Researcher: The target is the MD-2-related lipid-recognition domain-containing protein from Opisthorchis.

Target sequence: MLILFYLFYVELVTAIQIRDCGSVKTDAVESVTIDGCAQEPCVLQAGGPIKVKITFTSPLDMTKPKSRFLYYSAAKSTSPEREDNWGIACNSEEEKCFKLDSTYNFKVESSLPNEKYGGMAWQLLNQNKIVLCVRWAIQIK

Starting minibinder: PPLEEFLDLFLRLQGATAYKKIEIEEENPNGGRRTRTYWYAAVRRRDGDGDYYEYYYFEIETDESSGSSTSRLRRFRRYHHQ

Predicted starting complex, target first:
């Protein structure tokens, strides 16, 4: 009886397998987690909600960061089919938005595209240059 | 947090139909935490000329340290589109 509660709890909190796709420092992104992902590849509904947490240690000071998600037709596709900007990662003009060697949790709540995809990536740019890039397999159905 | 709960209620009362939220958490060396929240919402409205959208944008900063938490609204923007 208690085993069912433990198995259910474990299935709700799973870090996914990520691959580098152009980060300036390949181990800067420590993890990606997606709420409600029971096993890989995560199966998500097109147009449905997504909650993503990306944990990273910043490899440089960033003063004008931007974040985006990329969507691929398949997990190993070489070109993205869609790019969604998920807002400004930081809109502060006073100081460094991300500090060198500081660790951050970047959490996004939003809706998925209403189209089918097999791969997804997250990028963080600074001054329009890619600083972080990680990708993973998904099934958006 | 009381500020974020108030803003959430405000958006619901405006009839917001789309939300996008980004939270950036930074762990301080002293065990505290700083969170920056970027909140985007859209409200569809109607007037005599037809439907239009109002867009809301909030920047919230929350500092948690020594068992206390403070939040402040750093920026608020509202836009009209037809």
């Amino acid at each position: 009886m208690l085993i069912l509660f433990y198995l259910f709890y474990v299935e709700l909190v799973t870090a996914i397998q990520i691959r580098d796709c152009g980060s300036v420092k390949t181990d800067a992104v420590e993890s990606v987690t997606i709420d409600g992902c029971a096993q890989e590849p995560c199966v998500l509904q097109a147009g449905g909600p997504i909650k993503v947490k990306i944990t990273f240690t910043s490899p440089l000071d960033m003063t004008k960061p931007k974040s985006r998600f990329l969507y691929y037709s398949a997990a190993k596709s070489t070109s993205p089919e869609r790019e969604d900007n998920w807002g400004i990662a930081c809109n502060s003009e006073e100081e460094k938005c991300f500090k060198l060697d500081s660790t951050y949790n970047f959490k996004v709540e939003s809706s998925l595209p209403n189209e089918k995809y097999g791969g997804m990536a997250w990028q963080l740019l600074n001054q329009n240059k890619i600083v972080l890039c990680v990708r993973w397999a998904i099934q958006i159905k | 947090p009381p500020l974020e709960e108030f803003l959430d209620l405000f958006l619901r009362l405006q009839g917001a139909t789309a939300y996008k939220k980004i939270e950036i958490e930074e762990e301080n060396p002293n065990g505290g935490r700083r969170t920056r929240t970027y909140w985007y919402a859209a409200v569809r409205r109607r007037d005599g000329d037809g439907d239009y959208y109002e867009y809301y944008y909030f920047e919230i900063e929350t500092d948690e340290s020594s068992g206390s938490s403070t939040s402040r609204l750093r920026r608020f923007r509202r836009y009209h589109h037809q």

Modeller: None of these binders has been made or tested, so every structure and outcome is a prediction.

Researcher: The first mutant changes the binder's glutamate 26 to arginine, arginine 36 to phenylalanine and glutamate 59 to lysine. What happens?

Modeller: The modelled interface deteriorates sharply, so the start remains the working design. Glu26, on binder strand 1, forms a salt bridge with target Lys99 and a hydrogen bond to target Tyr104. Arginine still lies against Tyr104, but loses both bonds and brings a positive charge near Lys99. On strand 2, Phe36 gives up arginine's hydrogen bond to the target's Cys97 backbone and rests on Ser92. Position 59, on strand 3, only grazes target Asn91 either way. Repulsion plausibly contributes, though no edit is isolated.

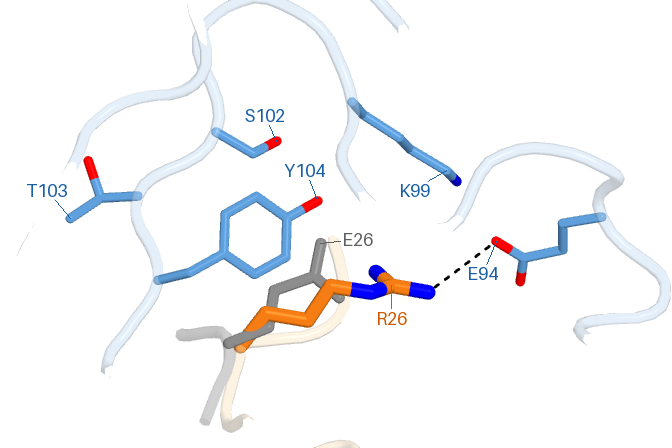
Glutamate 26 to arginine, with the old side chain gray, the new one orange, and target Glu94, Lys99, Ser102, Thr103 and Tyr104 blue. These views use one predicted model apiece and draw its polar contacts as dashes; the discussion ignores those that don't recur across predictions.

Researcher: What about arginine 77 to serine, on binder strand 4?

Modeller: Predicted binding is about the same, and the edit is not kept. Neither side chain has a lasting contact with the target, which probably explains the indifference.

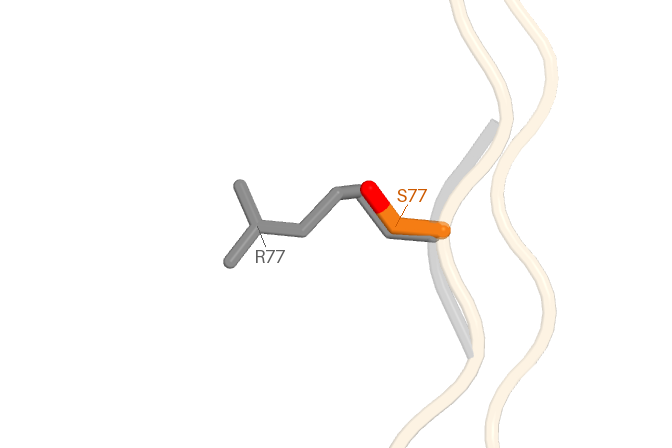
Arginine 77 to serine, with no target residue close enough to draw.

Researcher: And lysine 20 to glutamate, isoleucine 22 to valine and isoleucine 24 to leucine, all on strand 1?

Modeller: By the model, this mutant is much less likely to bind, and it is dropped. Binder Lys20 lies against target Trp86 and Ser110, whereas glutamate only brushes them and Glu109. The smaller Val22 keeps target Phe106 but exchanges Trp86 for Val108. Leu24 retains isoleucine's target partners, Phe98, Tyr104 and Phe106. Binder Glu25 also loses its packing against target Asn105 and Lys107. Poorer coverage of Trp86's large aromatic ring may be part of the cost.

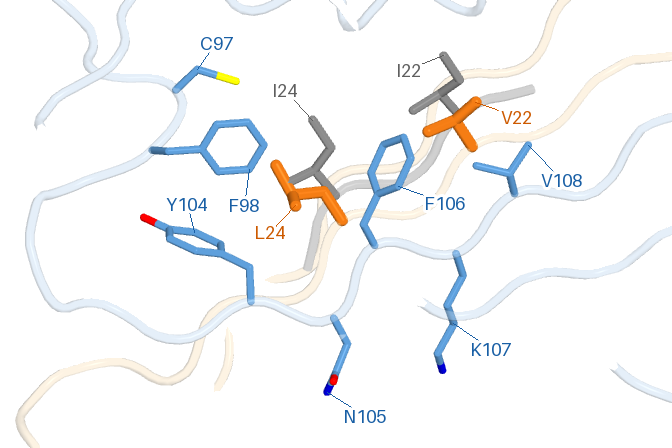
Isoleucine 24 to leucine and isoleucine 22 to valine, with target residues including Phe98, Tyr104, Phe106 and Val108.

Researcher: How does lysine 21 to tryptophan fare?

Modeller: It causes a large deterioration in the modelled interface, so lysine stays. Both residues make a backbone-to-backbone hydrogen bond with target Glu109, and tryptophan adds packing there. Farther along strand 1, binder Glu23 gains a salt bridge with target Lys107, while Glu25 stops resting against target Asn105 and Lys107. The bulky ring may disturb how the paired strands sit, but the contacts don't clearly explain so large a loss.

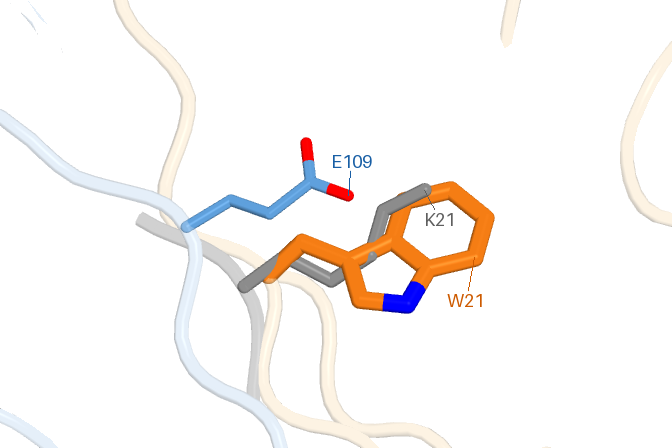
Lysine 21 to tryptophan, beside target Glu109.

Researcher: Suppose glutamate 26 to arginine comes with tyrosine 40 to phenylalanine.

Modeller: The model makes that mutant less likely to bind, and neither edit is kept. Arg26 again replaces the salt bridge to target Lys99 with a like-charge encounter and loses the hydrogen bond to Tyr104. Position 40, on strand 2, skims target Gly87 with or without its hydroxyl. Binder Arg75 gains contact with target Asn91, while binder Glu25 again loses its packing. Suspicion falls on the charge reversal, though it is still not isolated.

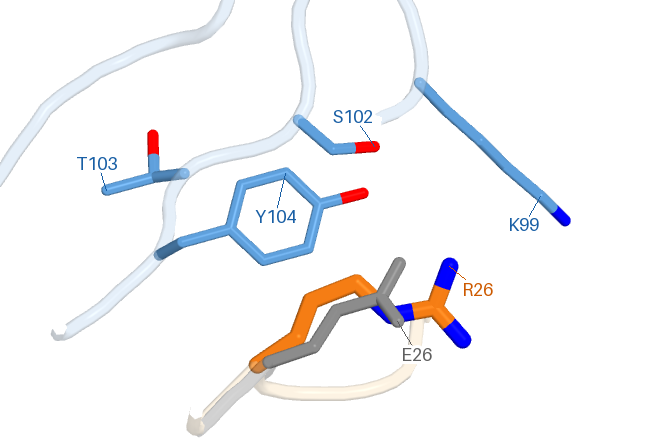
Glutamate 26 to arginine, with target Lys99, Ser102, Thr103 and Tyr104.

Researcher: What comes of lysine 21 to proline with glutamate 26 to lysine?

Modeller: The modelled interface deteriorates severely, and the working design stands. The mutant cannot be placed reliably on the target, so its contacts are unknown. Proline lacks an amide hydrogen and could break position 21's backbone pairing with target Glu109. Lys26 could repel target Lys99, which glutamate attracts. Either or both might be responsible.

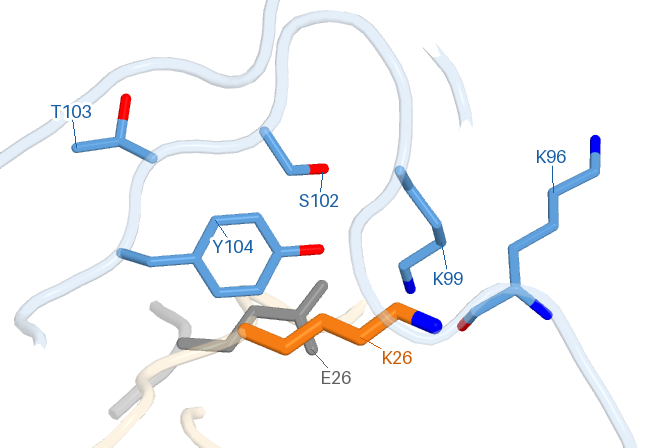
Glutamate 26 to lysine, with the mutant laid onto the earlier design's pose near target Lys96, Lys99, Ser102, Thr103 and Tyr104.

Researcher: Take isoleucine 24 to valine, glutamate 25 to lysine and glutamate 26 to aspartate.

Modeller: It is about as likely to bind, by the model, and is not adopted. However, the binder sits differently, with none of these positions in steady contact. Ile24's aromatic packing, Glu25's bonds to target Asn105 and Lys107, and Glu26's bonds to target Lys99 and Tyr104 all disappear. The result therefore doesn't show that the original arrangement tolerates these edits.

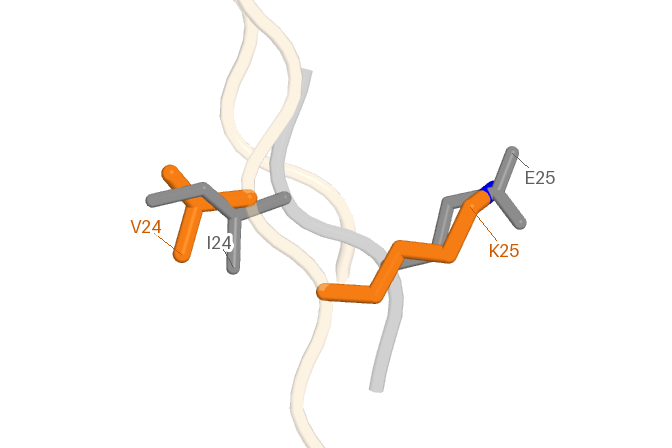
Glutamate 25 to lysine and isoleucine 24 to valine, with the old binder laid onto the new pose and no target residue near enough to draw.

Researcher: What does glutamate 23 to glutamine do?

Modeller: The modelled interface improves, and this mutant becomes the working design. Both residues pair with the backbone of target Lys107, so the contacts don't explain the gain. Glutamine has a similar shape without the negative charge, and might ease repulsion from nearby target Glu109.

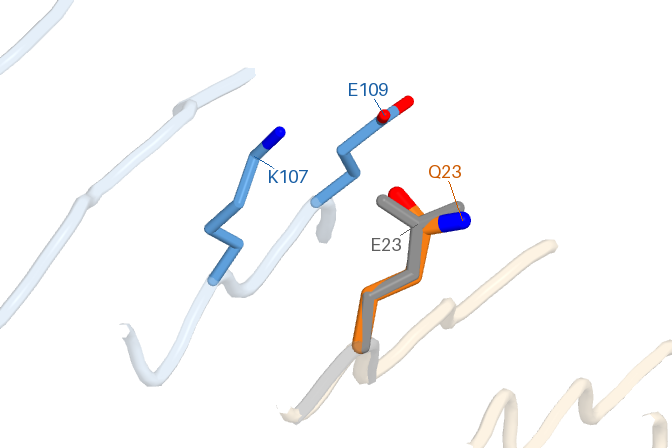
Glutamate 23 to glutamine, with target Lys107 and Glu109.

Researcher: On that background, how about leucine 7 to isoleucine, threonine 17 to valine and tyrosine 53 to leucine?

Modeller: Binding becomes more likely, by the model, and all three are carried forward. They lie on helix 1, strand 1 and strand 3 respectively, without steady target contact before or after. Elsewhere, binder Lys20 gains a salt bridge with target Asp84, Ile22 reaches target Val108, and Glu61 hydrogen-bonds to target Asn91. Valine suits strands, and the edits may adjust the binder's own fold, but none can take individual credit.

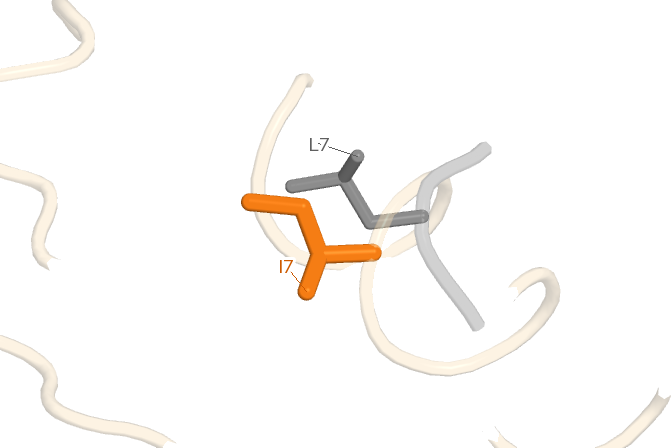
Leucine 7 to isoleucine, with no target residue within drawing distance.

Researcher: And isoleucine 24 to proline?

Modeller: The modelled interface deteriorates greatly, so isoleucine stays. In the working design it nestles against target Ile88, Phe98, Tyr104 and Phe106. Proline holds no steady contact, and the binder takes a different pose. It probably both distorts the strand and leaves that hydrophobic patch unfilled.

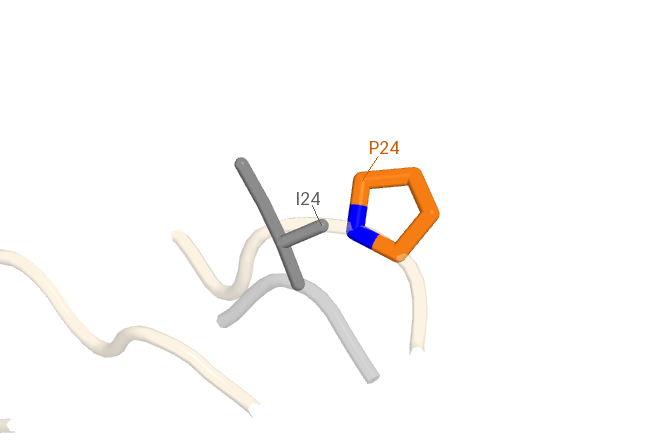
Isoleucine 24 to proline, with the old binder laid onto the new pose and no target residue close enough to show.

Researcher: What follows from lysine 20 to valine with glutamate 26 to asparagine?

Modeller: This pair improves the modelled interface and joins the working design. Val20 loses lysine's salt bridge to target Asp84 and hydrogen bond to Ser110, but sits against Trp86 and Ser110. Asn26 stays against target Tyr104 without the Lys99 salt bridge. Binder Ile22 gains target Ile88, while Glu25 loses a hydrogen bond and packing with target Asn105 but keeps their backbone pairing. Neither lost salt bridge appears essential. A compact, strand-favoring valine may suit the surface by Trp86, though the two edits' effects can't be separated.

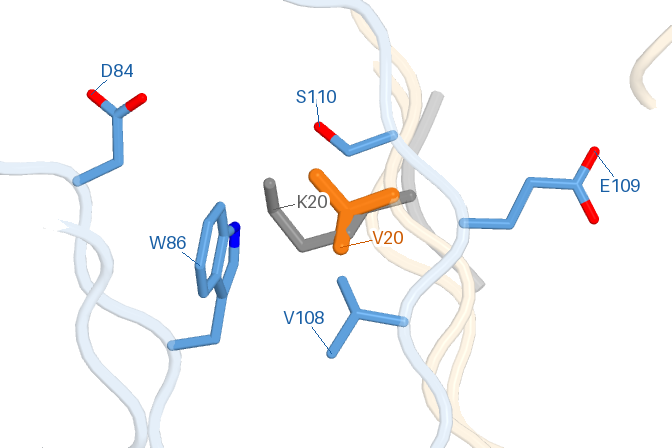
Lysine 20 to valine, with target Asp84, Trp86, Val108, Glu109 and Ser110.

Researcher: How about threonine 37 to valine, on strand 2?

Modeller: The modelled interface is essentially unchanged, and threonine remains. The edit swaps a hydroxyl for a methyl where neither residue steadily touches the target.

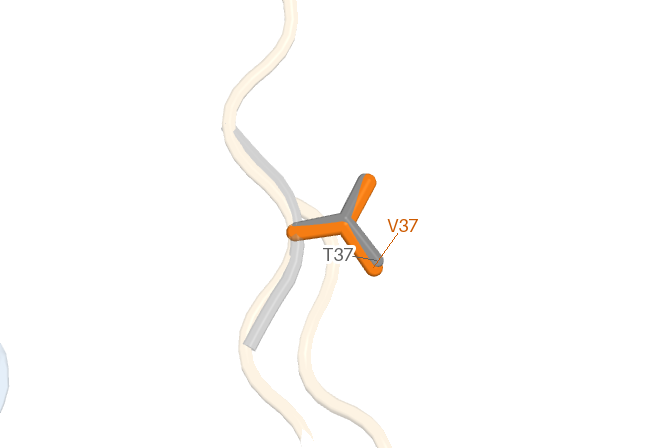
Threonine 37 to valine, with no target residue near enough to show.

Researcher: Consider glutamine 23 to glutamate, glutamate 27 to lysine and leucine 73 to threonine.

Modeller: That mutant is less likely to bind, by the model, and is set aside. Position 23 keeps its backbone bond to target Lys107. Unlike Glu27, Lys27 engages the target, pairing with Thr103's backbone and lying against Thr103, Tyr104 and Asn105. Position 73, on strand 4, has no stable contact either way. Binder Tyr19 gains a backbone hydrogen bond to target Ser110, but Ile22 loses target Ile88, Glu25 its salt bridge to target Lys107, and Tyr40 its packing against target Trp86. The decline fits the earlier preference for Gln23, although the other edits may contribute.

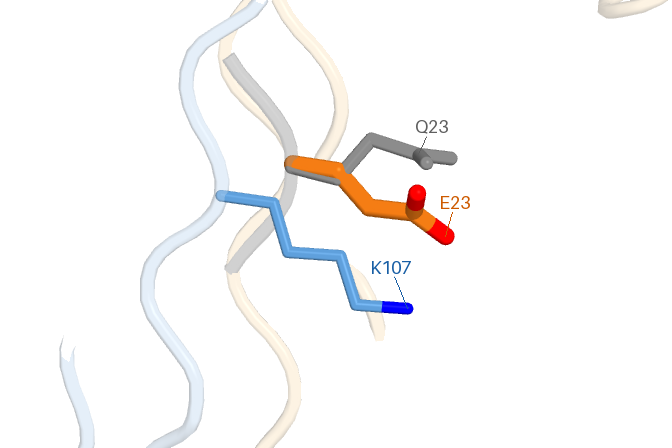
Glutamine 23 to glutamate, beside target Lys107.

Researcher: What happens with threonine 70 to isoleucine, on strand 4?

Modeller: Predicted binding holds roughly level, so the working design is unchanged. Neither residue engages the target steadily. Binder Arg36 picks up packing against target Cys97, without evident benefit.

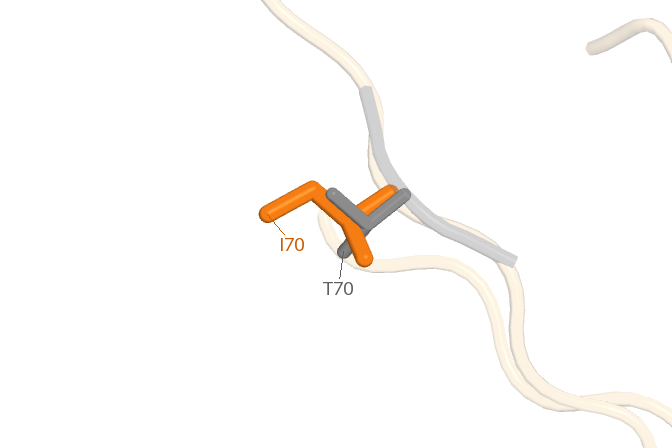
Threonine 70 to isoleucine, with no target residue in drawing range.

Researcher: And tyrosine 38 to asparagine, tyrosine 40 to tryptophan and arginine 74 to glutamate?

Modeller: Together they make the modelled interface deteriorate, and none is kept. On strand 2, Asn38 preserves tyrosine's packing against target Ala89 and the hydrogen bond to its backbone, but loses Ile88. Tyr40 rests on target Trp86 and hydrogen-bonds to Gly87's backbone, while tryptophan does neither. On strand 4, Glu74 loses arginine's contact with target Asn91. Binder Tyr19 and Lys21 gain contacts with target Ser110 and Glu109, but Ile22 loses target Val108. Tyrosine's ring and hydroxyl may suit this stretch of hydrophobic side chains and exposed backbone, though the blame can't be divided.

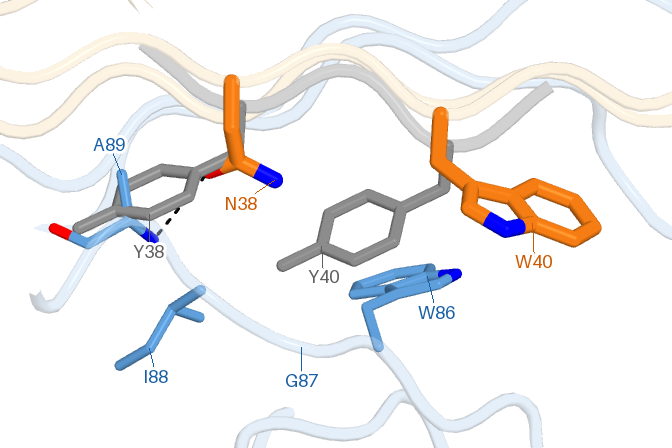
Tyrosine 38 to asparagine and tyrosine 40 to tryptophan, with target Trp86, Gly87, Ile88 and Ala89.

Researcher: What about glycine 67 to serine, in a binder loop?

Modeller: The model finds little difference, and glycine stays. Neither residue has a persistent target contact. Binder Arg34 gains a salt bridge with target Glu95 and Arg36 settles against target Cys97, without a clear overall gain.

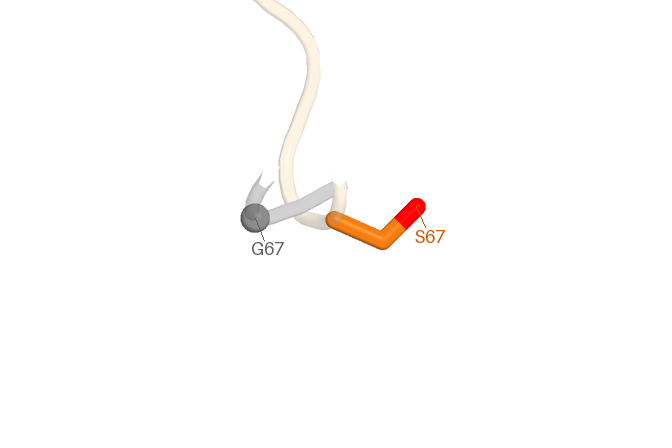
Glycine 67 to serine, with no target residue close enough to appear.

Researcher: Which design is best overall?

Modeller: The working design, which combines leucine 7 to isoleucine, threonine 17 to valine, lysine 20 to valine, glutamate 23 to glutamine, glutamate 26 to asparagine and tyrosine 53 to leucine. By the model it is far more likely to bind than the start, and its interface is confidently predicted.

Final sequence: PPLEEFIDLFLRLQGAVAYVKIQIENENPNGGRRTRTYWYAAVRRRDGDGDYLEYYYFEIETDESSGSSTSRLRRFRRYHHQ

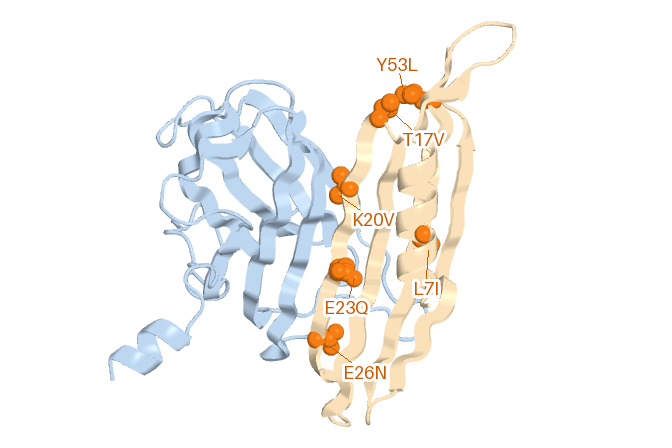
The whole final complex, with the target pale blue, the binder pale orange and side chains that differ from the start as orange spheres.

Researcher: What does this target want from a binder?

Modeller: The predictions favor a strand that pairs with the target's own, joining the backbones of binder positions 21, 23 and 25 to target Glu109, Lys107 and Asn105. The preferred side chains there are lysine at 21, neutral glutamine at 23 and glutamate at 25, which forms a salt bridge with Lys107. Alternating with them are branched hydrophobic residues: Val20 against target Trp86, Ile22 against target Trp86, Ile88, Phe106 and Val108, and Ile24 against target Phe98, Tyr104 and Phe106. Neutral Asn26 suffices beside target Tyr104.

Alongside that strand, binder Tyr38 and Tyr40 combine ring packing with hydrogen bonds to the target's backbone. Binder Arg34, Arg36, Arg74 and Arg75 meet the target's loop at Glu94, Cys97, Asn91 and Cys90 respectively.

The predictions disfavor proline in the pairing strand and tryptophan at 21. On the weaker evidence of combined edits, they also argue against a positive charge at 26, glutamate at 20, a smaller side chain at 22, and replacing the two tyrosines.